Student: The target is a microsomal glutathione S-transferase 2-like protein from scallops (Pectinidae). Its site is a helical surface, largely hydrophobic, with a cluster of polar and charged residues.

Target sequence: MSTVINLENVALLGVVTLAGGYQLGSFAKRVGKRRYQVKLAYPAVTGNKDFELIYRAQQNCLEFYPVFMSAFWISGLFFHQVPTFLAGVGYLYAREKYFTGYTKSAEERLPGFRWSVRCLMALTAMGMFGLANILLKQYAGIDVCDQYLRQYIKF

Starting minibinder, 92 residues: FERAIERFLSGLNPDQRKVAIAIINLLAAYFNAQMAAILSQYLDMTDDEEDKEAVEKLLELFSSGDGFFEFFGDDPESERYQRIFFRLFFRD

The two are predicted to dock like this:
Amino acid sequence: MSTVINLENVALLGVVTLAGGYQLGSFAKRVGKRRYQVKLAYPAVTGNKDFELIYRAQQNCLEFYPVFMSAFWISGLFFHQVPTFLAGVGYLYAREKYFTGYTKSAEERLPGFRWSVRCLMALTAMGMFGLANILLKQYAGIDVCDQYLRQYIKF
Amino acid sequence: FERAIERFLSGLNPDQRKVAIAIINLLAAYFNAQMAAILSQYLDMTDDEEDKEAVEKLLELFSSGDGFFEFFGDDPESERYQRIFFRLFFRD
């Protein structure tokens, strides 16, 4: 068939996806290293305070990975890969800060979390806007961008 | 925001309007789900009772089917929800 995905339009999304997967692997590695350091026998996840903190931090990041990835790819495919790339990098940075801060104190976990939420909200908004435009055009014959931009472009 | 949606919908024929409403409701449900997930994780993280109460109020809002539309409405209650949200995530 003749439908072709333009790789230039998705290359930046691939970079963030690769980095995100690496980041989760890094979290798992750091959790495993801490288990070795505190000599906590597998499969226990309780019994050592330091391990419980880092394990909890990893679990929180893992729980939101699908939430982030779905919003990220919807935004990148249906809105624009460049602002999506920037928000995605911001999210990964925020989660790295969250992971390291979680093991230090309760006050250290909130800045990373809040920043990750801001990035995620931006991705959600961009994805909703882009997807709405495409769905309205495809299934209702409405080109919102063309109708809206006509008055601005003609000036 | 609600006025912009009404203006957009009023310019459509009945068939277009029906499809547009379905699309808008789908995206609103997605927004509600995203907000509920974020607020649930916040609730697990904080020990501040004032923040917990605020998060629970917003979580109740976005767990309803009308959360998106109520949050972005034009009435005083919508403004209160928006102020709570900014306090939680966008402090001075």
């Amino acid at each position: 068939m003749s439908t072709v995905i333009n790789l230039e339009n998705v290359a930046l999304l691939g970079v963030v996806t690769l980095a995100g997967g690496y980041q989760l692997g890094s979290f798992a590695k750091r959790v495993g290293k801490r288990r070795y350091q505190v000599k906590l026998a597998y499969p226990a996840v309780t019994g050592n305070k330091d391990f419980e903190l880092i394990y909890r931090a990893q679990q929180n990041c893992l729980e939101f990975y699908p939430v982030f990835m779905s919003a990220f790819w919807i935004s990148g495919l249906f809105f624009h890969q460049v602002p999506t790339f920037l928000a995605g990098v911001g999210y990964l940075y925020a989660r790295e800060k969250y992971f390291t801060g979680y093991t230090k104190s309760a006050e250290e976990r909130l800045p990373g979390f809040r920043w990750s939420v801001r990035c995620l909200m931006a991705l959600t908004a961009m994805g909703m806007f882009g997807l709405a435009n495409i769905l309205l055009k495809q299934y209702a014959g409405i080109d919102v961008c063309d109708q809206y931009l006509r008055q601005y472009i003609k000036f | 925001f609600e006025r912009a949606i009404e203006r957009f919908l009023s310019g459509l024929n009945p068939d277009q309007r029906k499809v547009a409403i379905a699309i808008i409701n789908l995206l609103a449900a997605y927004f509600n789900a995203q907000m509920a997930a974020i607020l649930s994780q916040y609730l697990d993280m904080t020990d501040d009772e004032e923040d917990k109460e605020a998060v629970e109020k917003l979580l109740e809002l976005f767990s309803s089917g009308d959360g998106f539309f109520e949050f972005f409405g034009d009435d005083p209650e919508s403004e209160r929800y928006q102020r709570i949200f900014f306090r939680l995530f966008f402090r001075d």

How do they meet?

Tutor: Binder helix 2 lies along the site, from target A140 to R56, while the binder's tail meets target R114 and R118. All structures and binding effects here, however plausible, are computed rather than measured. Each candidate mutates the parent, the best binder so far.

Student: Do L to V at position 12, Q to N at 34 and M to S at 45 favour binding or disfavour it?

Tutor: They are predicted to disfavour it. Serine bonds to target R109 through the backbone but loses methionine's packing against target Y98 and F113. Binder N34 keeps only a hydrogen bond to target T124. The shorter side chains probably bury less surface.

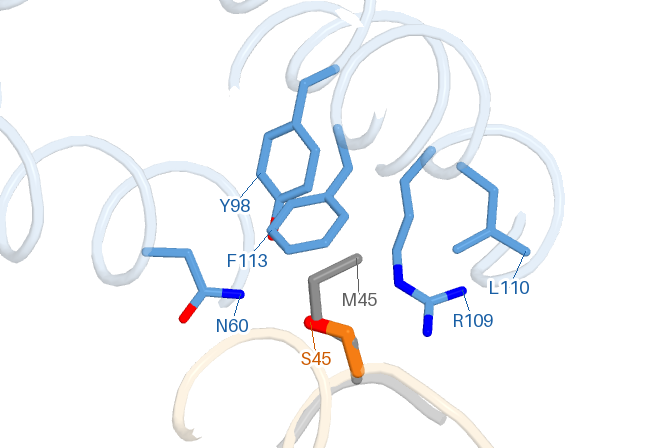
M to S at position 45, old side chain gray and new orange, with target Y98, R109 and F113 in blue. Dashes in these pictures mark polar contacts in a single prediction; the text goes by what most predictions agree on, which may be fewer bonds.

Student: Do Q to Y at position 16, Y to I at 42 and L to S at 88 strengthen binding?

Tutor: No, predicted binding gets far weaker. The original residues hydrogen-bond to target A140 and R114, but this candidate cannot be placed reliably, so contacts cannot say why.

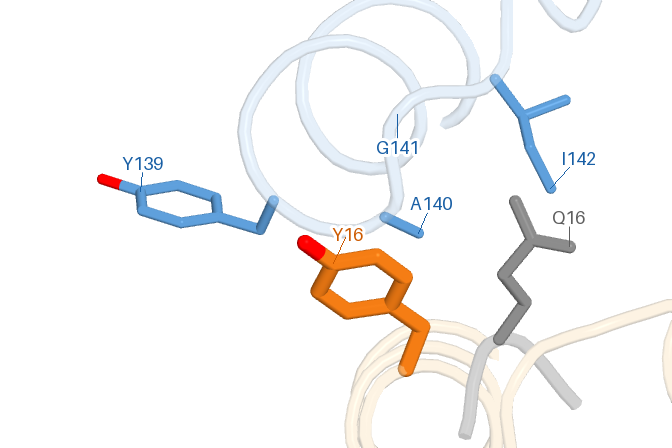
Q to Y at position 16, near target A140 and I142.

Student: Predict the consequence of A to M at position 37 and M to Q at 45 for target engagement.

Tutor: Probably weaker engagement. Binder M37 touches target V67 instead of F64, and glutamine adds hydrogen bonds to target Y98 and R109. Bonds to target R95 and R114 disappear elsewhere, perhaps outweighing those gains.

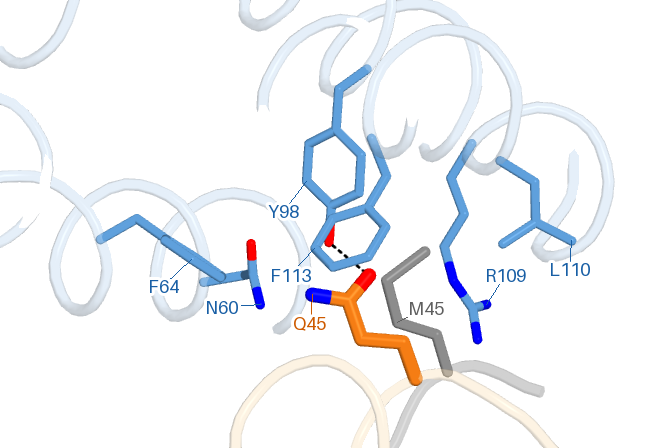
M to Q at position 45, near target Y98, R109 and F113.

Student: Do A to L at position 20, I to D at 23 and Q to N at 41 favour binding?

Tutor: They strongly disfavour it in the prediction. Leucine reaches target Y139 and asparagine bonds to target N60. Aspartate bonds to target Y139 but loses L136, and putting its charge beside target L135 is probably costly. The salt bridge to target R56 also goes.

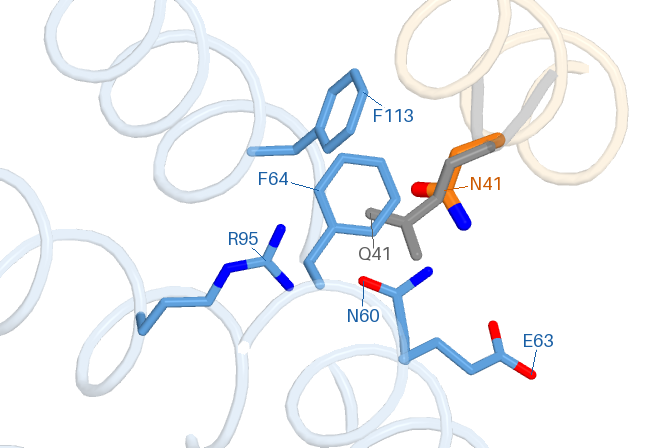
Q to N at position 41, near target N60, F64 and F113.

Student: Do Q to L at position 34 and M to Q at 45 strengthen binding?

Tutor: No, predicted binding stays about the same. Leucine rests against target T124 without the former hydrogen bond, while glutamine gains one to target Y98 and still covers target F113.

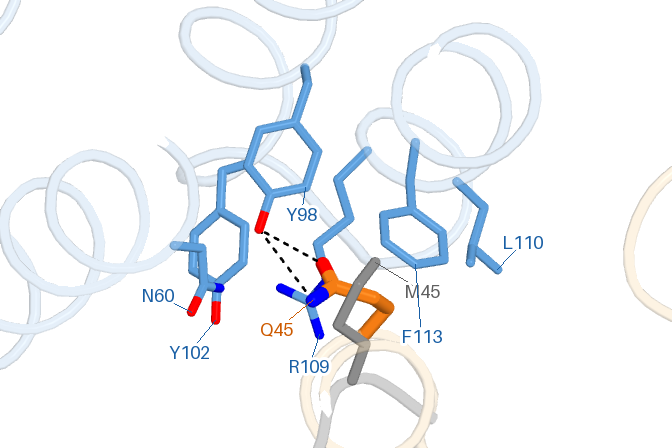
M to Q at position 45, near target Y98, L110 and F113.

Student: What should L to M at position 12, F to Y at 31 and M to Q at 35 do to engagement?

Tutor: Probably nothing. Binder position 12 still meets target I142. Positions 31 and 35 largely release target M121, suggesting some tolerance there.

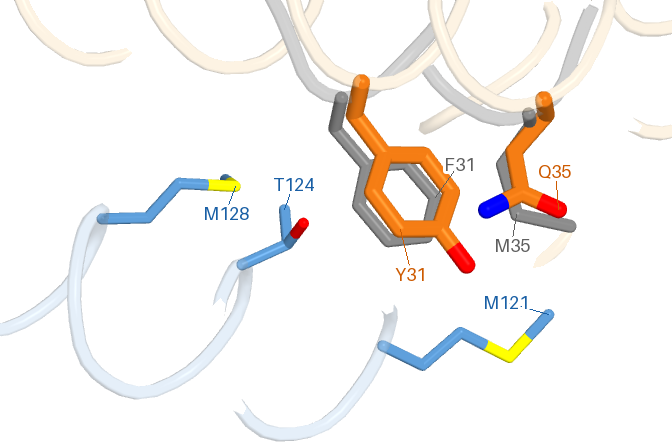
F to Y at position 31 and M to Q at 35, near target M121 and M128.

Student: Do V to I at position 19, L to F at 27 and Q to L at 34 favour binding?

Tutor: They are predicted to favour it, and this becomes the parent. The ring of binder F27 adds target L131 to contacts with M128 and A132, plausibly covering that hydrophobic patch better. Isoleucine keeps target Y139 and A140, and leucine keeps target T124, minus the hydrogen bond. No mutation earns the credit alone.

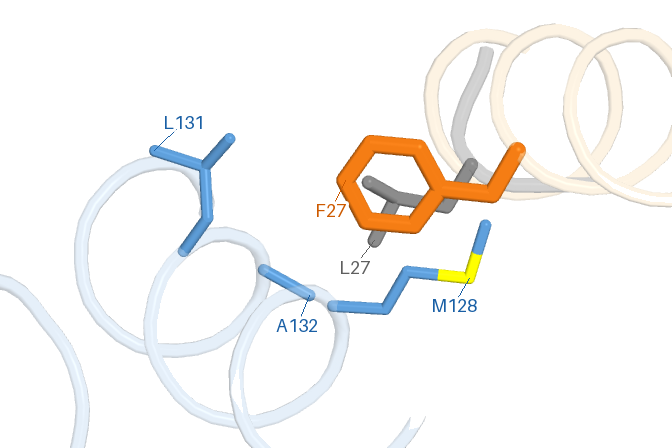
L to F at position 27, near target M128, L131 and A132.

Student: Do A to S at position 20, I to Y at 23 and F to V at 89 strengthen binding?

Tutor: No, modelled binding gets much weaker. Binder I23 nestles among target A132, L135 and L136, whereas tyrosine only grazes L135, suggesting its ring fits poorly. Serine makes no lasting contact, and valine preserves those with target V117 and R118.

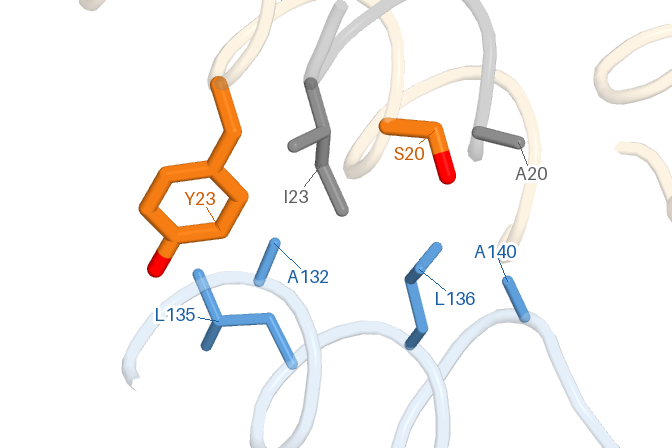
I to Y at position 23 and A to S at 20, near target L135 and L136.

Student: Predict the consequence of F to L at position 27, Q to G at 41 and D to E at 44.

Tutor: Probably weaker engagement. Leucine gives up target M128 and L131. Glycine, lacking a side chain, loses hydrogen bonds to target N60, E63 and R95 and may loosen the helix. Glutamate keeps the salt bridge to target R56 but approaches like-charged target E63.

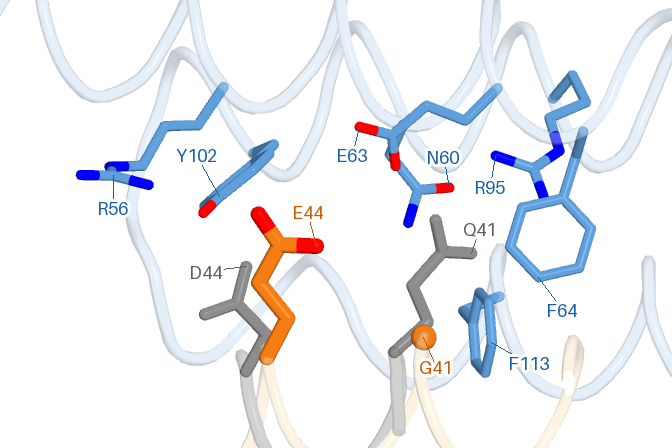
Q to G at position 41 and D to E at 44, near target R56, N60 and E63.

Student: Do S to D at position 10, A to M at 37 and Q to S at 41 favour binding?

Tutor: They favour it in the prediction, and all carry forward. Methionine spans target E63, F64 and V67, where alanine reaches only F64. Serine still bonds to target N60, and binder position 10 stays off the interface. Since M37 also appears in a weaker candidate, its value may depend on its neighbours.

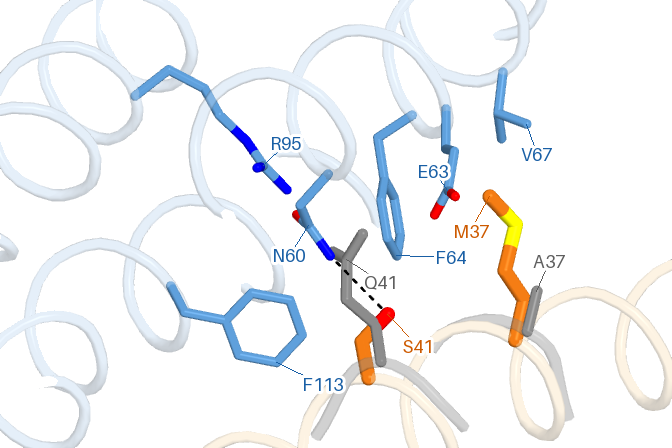
Q to S at position 41 and A to M at 37, near target N60, F64 and V67.

Student: Do F to V at position 8, F to W at 27 and Y to V at 42 strengthen binding?

Tutor: No, expected binding falls sharply. Binder V8 loses target L136, I142 and V144; binder W27 loses target L131; binder V42 loses target L110 and the bond to R114. Contact thins all along the site, so the blame may be shared.

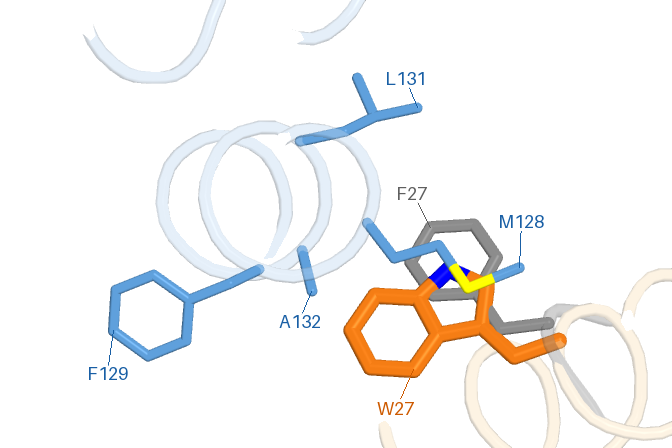
F to W at position 27, near target M128, L131 and A132.

Student: How should F to Y at position 1 and I to V at 38 affect engagement?

Tutor: Probably no change. Binder position 1 has no stable partner, and valine, though smaller, reaches target F64, F113 and V117 just as isoleucine does.

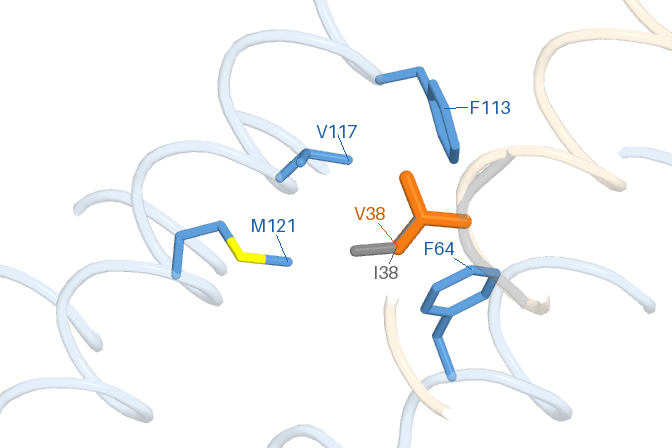
I to V at position 38, near target F64, F113 and V117.

Student: Do A to Q at position 20, M to L at 45 and D to L at 92 favour binding or disfavour it?

Tutor: Neither, the prediction suggests. Binder L45 adds target Y102, while binder L92 forfeits salt bridges to target R114 and R118, so gain and loss may cancel. Position 20 still only brushes target L136.

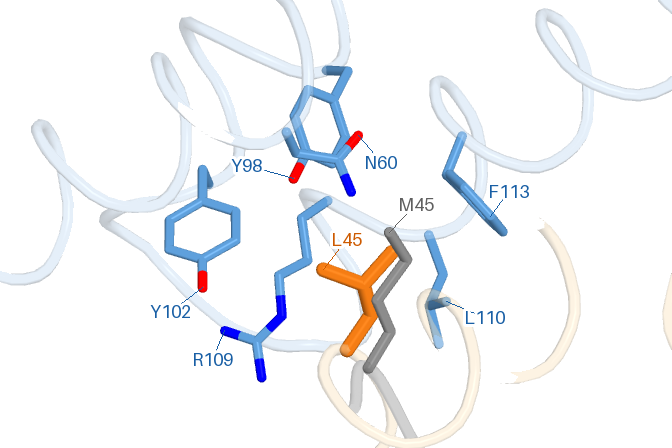
M to L at position 45, near target Y98, Y102 and F113.

Student: Do F to M at position 1 and D to E at 44 strengthen binding?

Tutor: Yes, predicted binding strengthens, and both mutations are kept. In this parent, binder D44 scarcely reaches target R56. Glutamate, one carbon longer, lies against it and forms a salt bridge. That is the likelier cause, as position 1 stays clear of the target, though neither mutation is isolated.

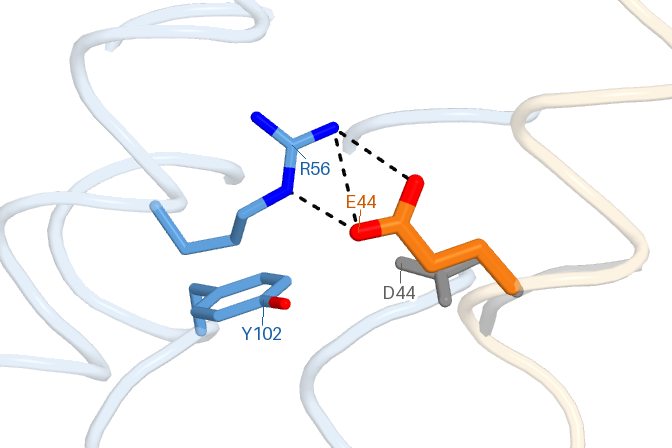
D to E at position 44, near target R56 and Y102.

Student: Predict the consequence of M to I at position 35, I to W at 38 and Y to L at 42.

Tutor: Probably weaker engagement. Isoleucine leaves target M121, and tryptophan trades target F113 for L120 and M121. Leucine loses target L110 and, having no hydroxyl, the bond to target R114. The new packing apparently fails to compensate.

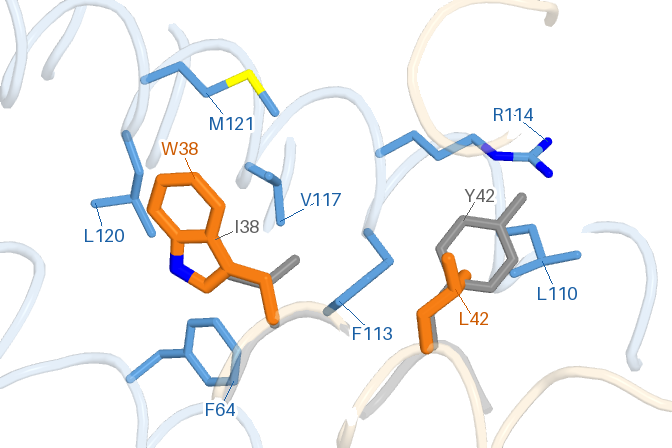
I to W at position 38 and Y to L at 42, near target F113, R114 and M121.

Student: Do D to N at position 15, I to M at 23 and F to Y at 27 favour binding or disfavour it?

Tutor: Neither, as modelled. Flexible methionine keeps target L135 and L136 and adds A132. Tyrosine exchanges packing against target L131 for hydrogen bonds to the backbone of target M128 and A132. Binder position 15 remains unengaged.

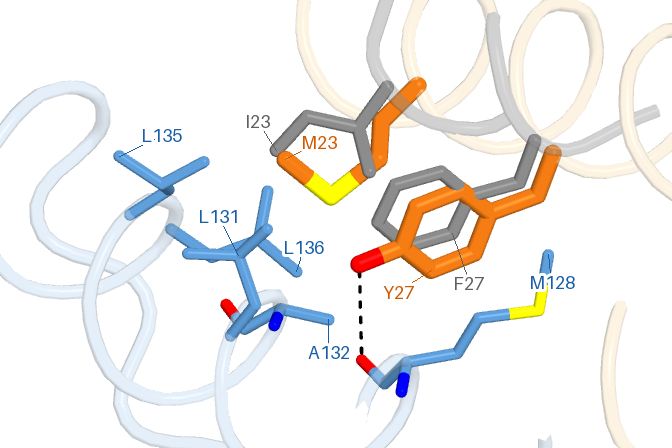
F to Y at position 27 and I to M at 23, near target M128, A132 and L135.

Student: Do N to R at position 13 and F to H at 31 strengthen binding?

Tutor: No, computed binding is about level. Binder position 13 has no lasting contact, and histidine only skims target M121, where phenylalanine packs. Again that contact looks dispensable.

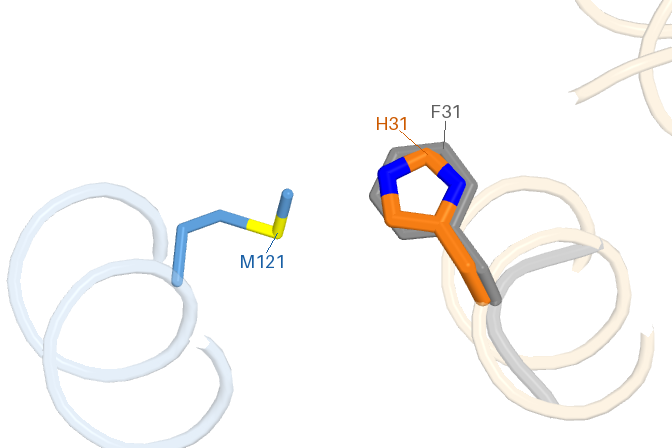
F to H at position 31, near target M121.

Student: What should I to V at position 38, Y to A at 42 and E to K at 44 do to engagement?

Tutor: Probably weaken it. Lysine reverses the charge and loses the bridge to target R56, while alanine loses target L110 and R114. Valine drops target F113 here but is tolerated earlier, so the other mutations are likelier causes.

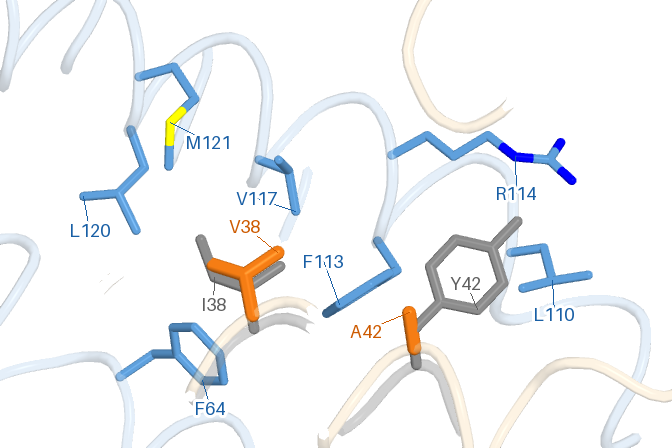
I to V at position 38 and Y to A at 42, near target L110, F113 and R114.

Student: Which design is best overall?

Tutor: The current parent, predicted to bind far better than the start. Its new residues are M1, D10, I19, F27, L34, M37, S41 and E44.

Final sequence: MERAIERFLDGLNPDQRKIAIAIINLFAAYFNALMAMILSSYLEMTDDEEDKEAVEKLLELFSSGDGFFEFFGDDPESERYQRIFFRLFFRD

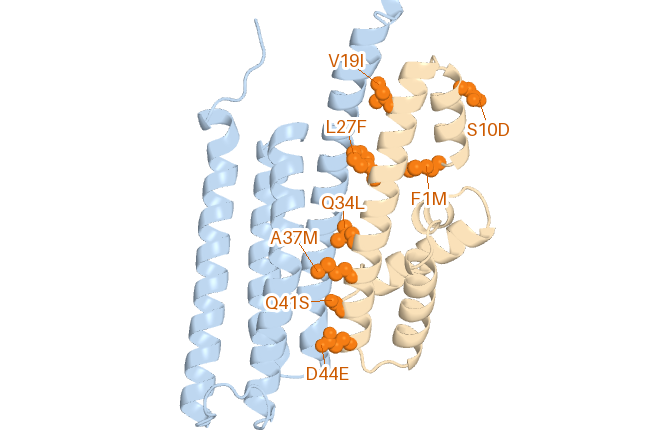
The final complex, target pale blue and binder pale orange, with mutated side chains as orange spheres.

Student: So what does this target want from a binder?

Tutor: The predictions favour a long hydrophobic helical face with polar anchors, though grouped mutations make each position's role an inference. They favour a nonpolar, non-aromatic side chain at binder position 23 against target L135 and L136, and phenylalanine at 27 over target M128 and A132, with tyrosine tolerated. Around target F64 and F113, they favour binder M37 together with S41, isoleucine or valine at 38, and methionine or leucine at 45.

The anchors are binder Y42, bonded to target R114, and binder E44, paired with target R56. Binder positions 31 and 35 look forgiving. The predictions argue against aspartate or tyrosine at 23, tryptophan at 27 or 38, glycine at 41, a positive charge at 44, and small side chains at 8, 42 or 45.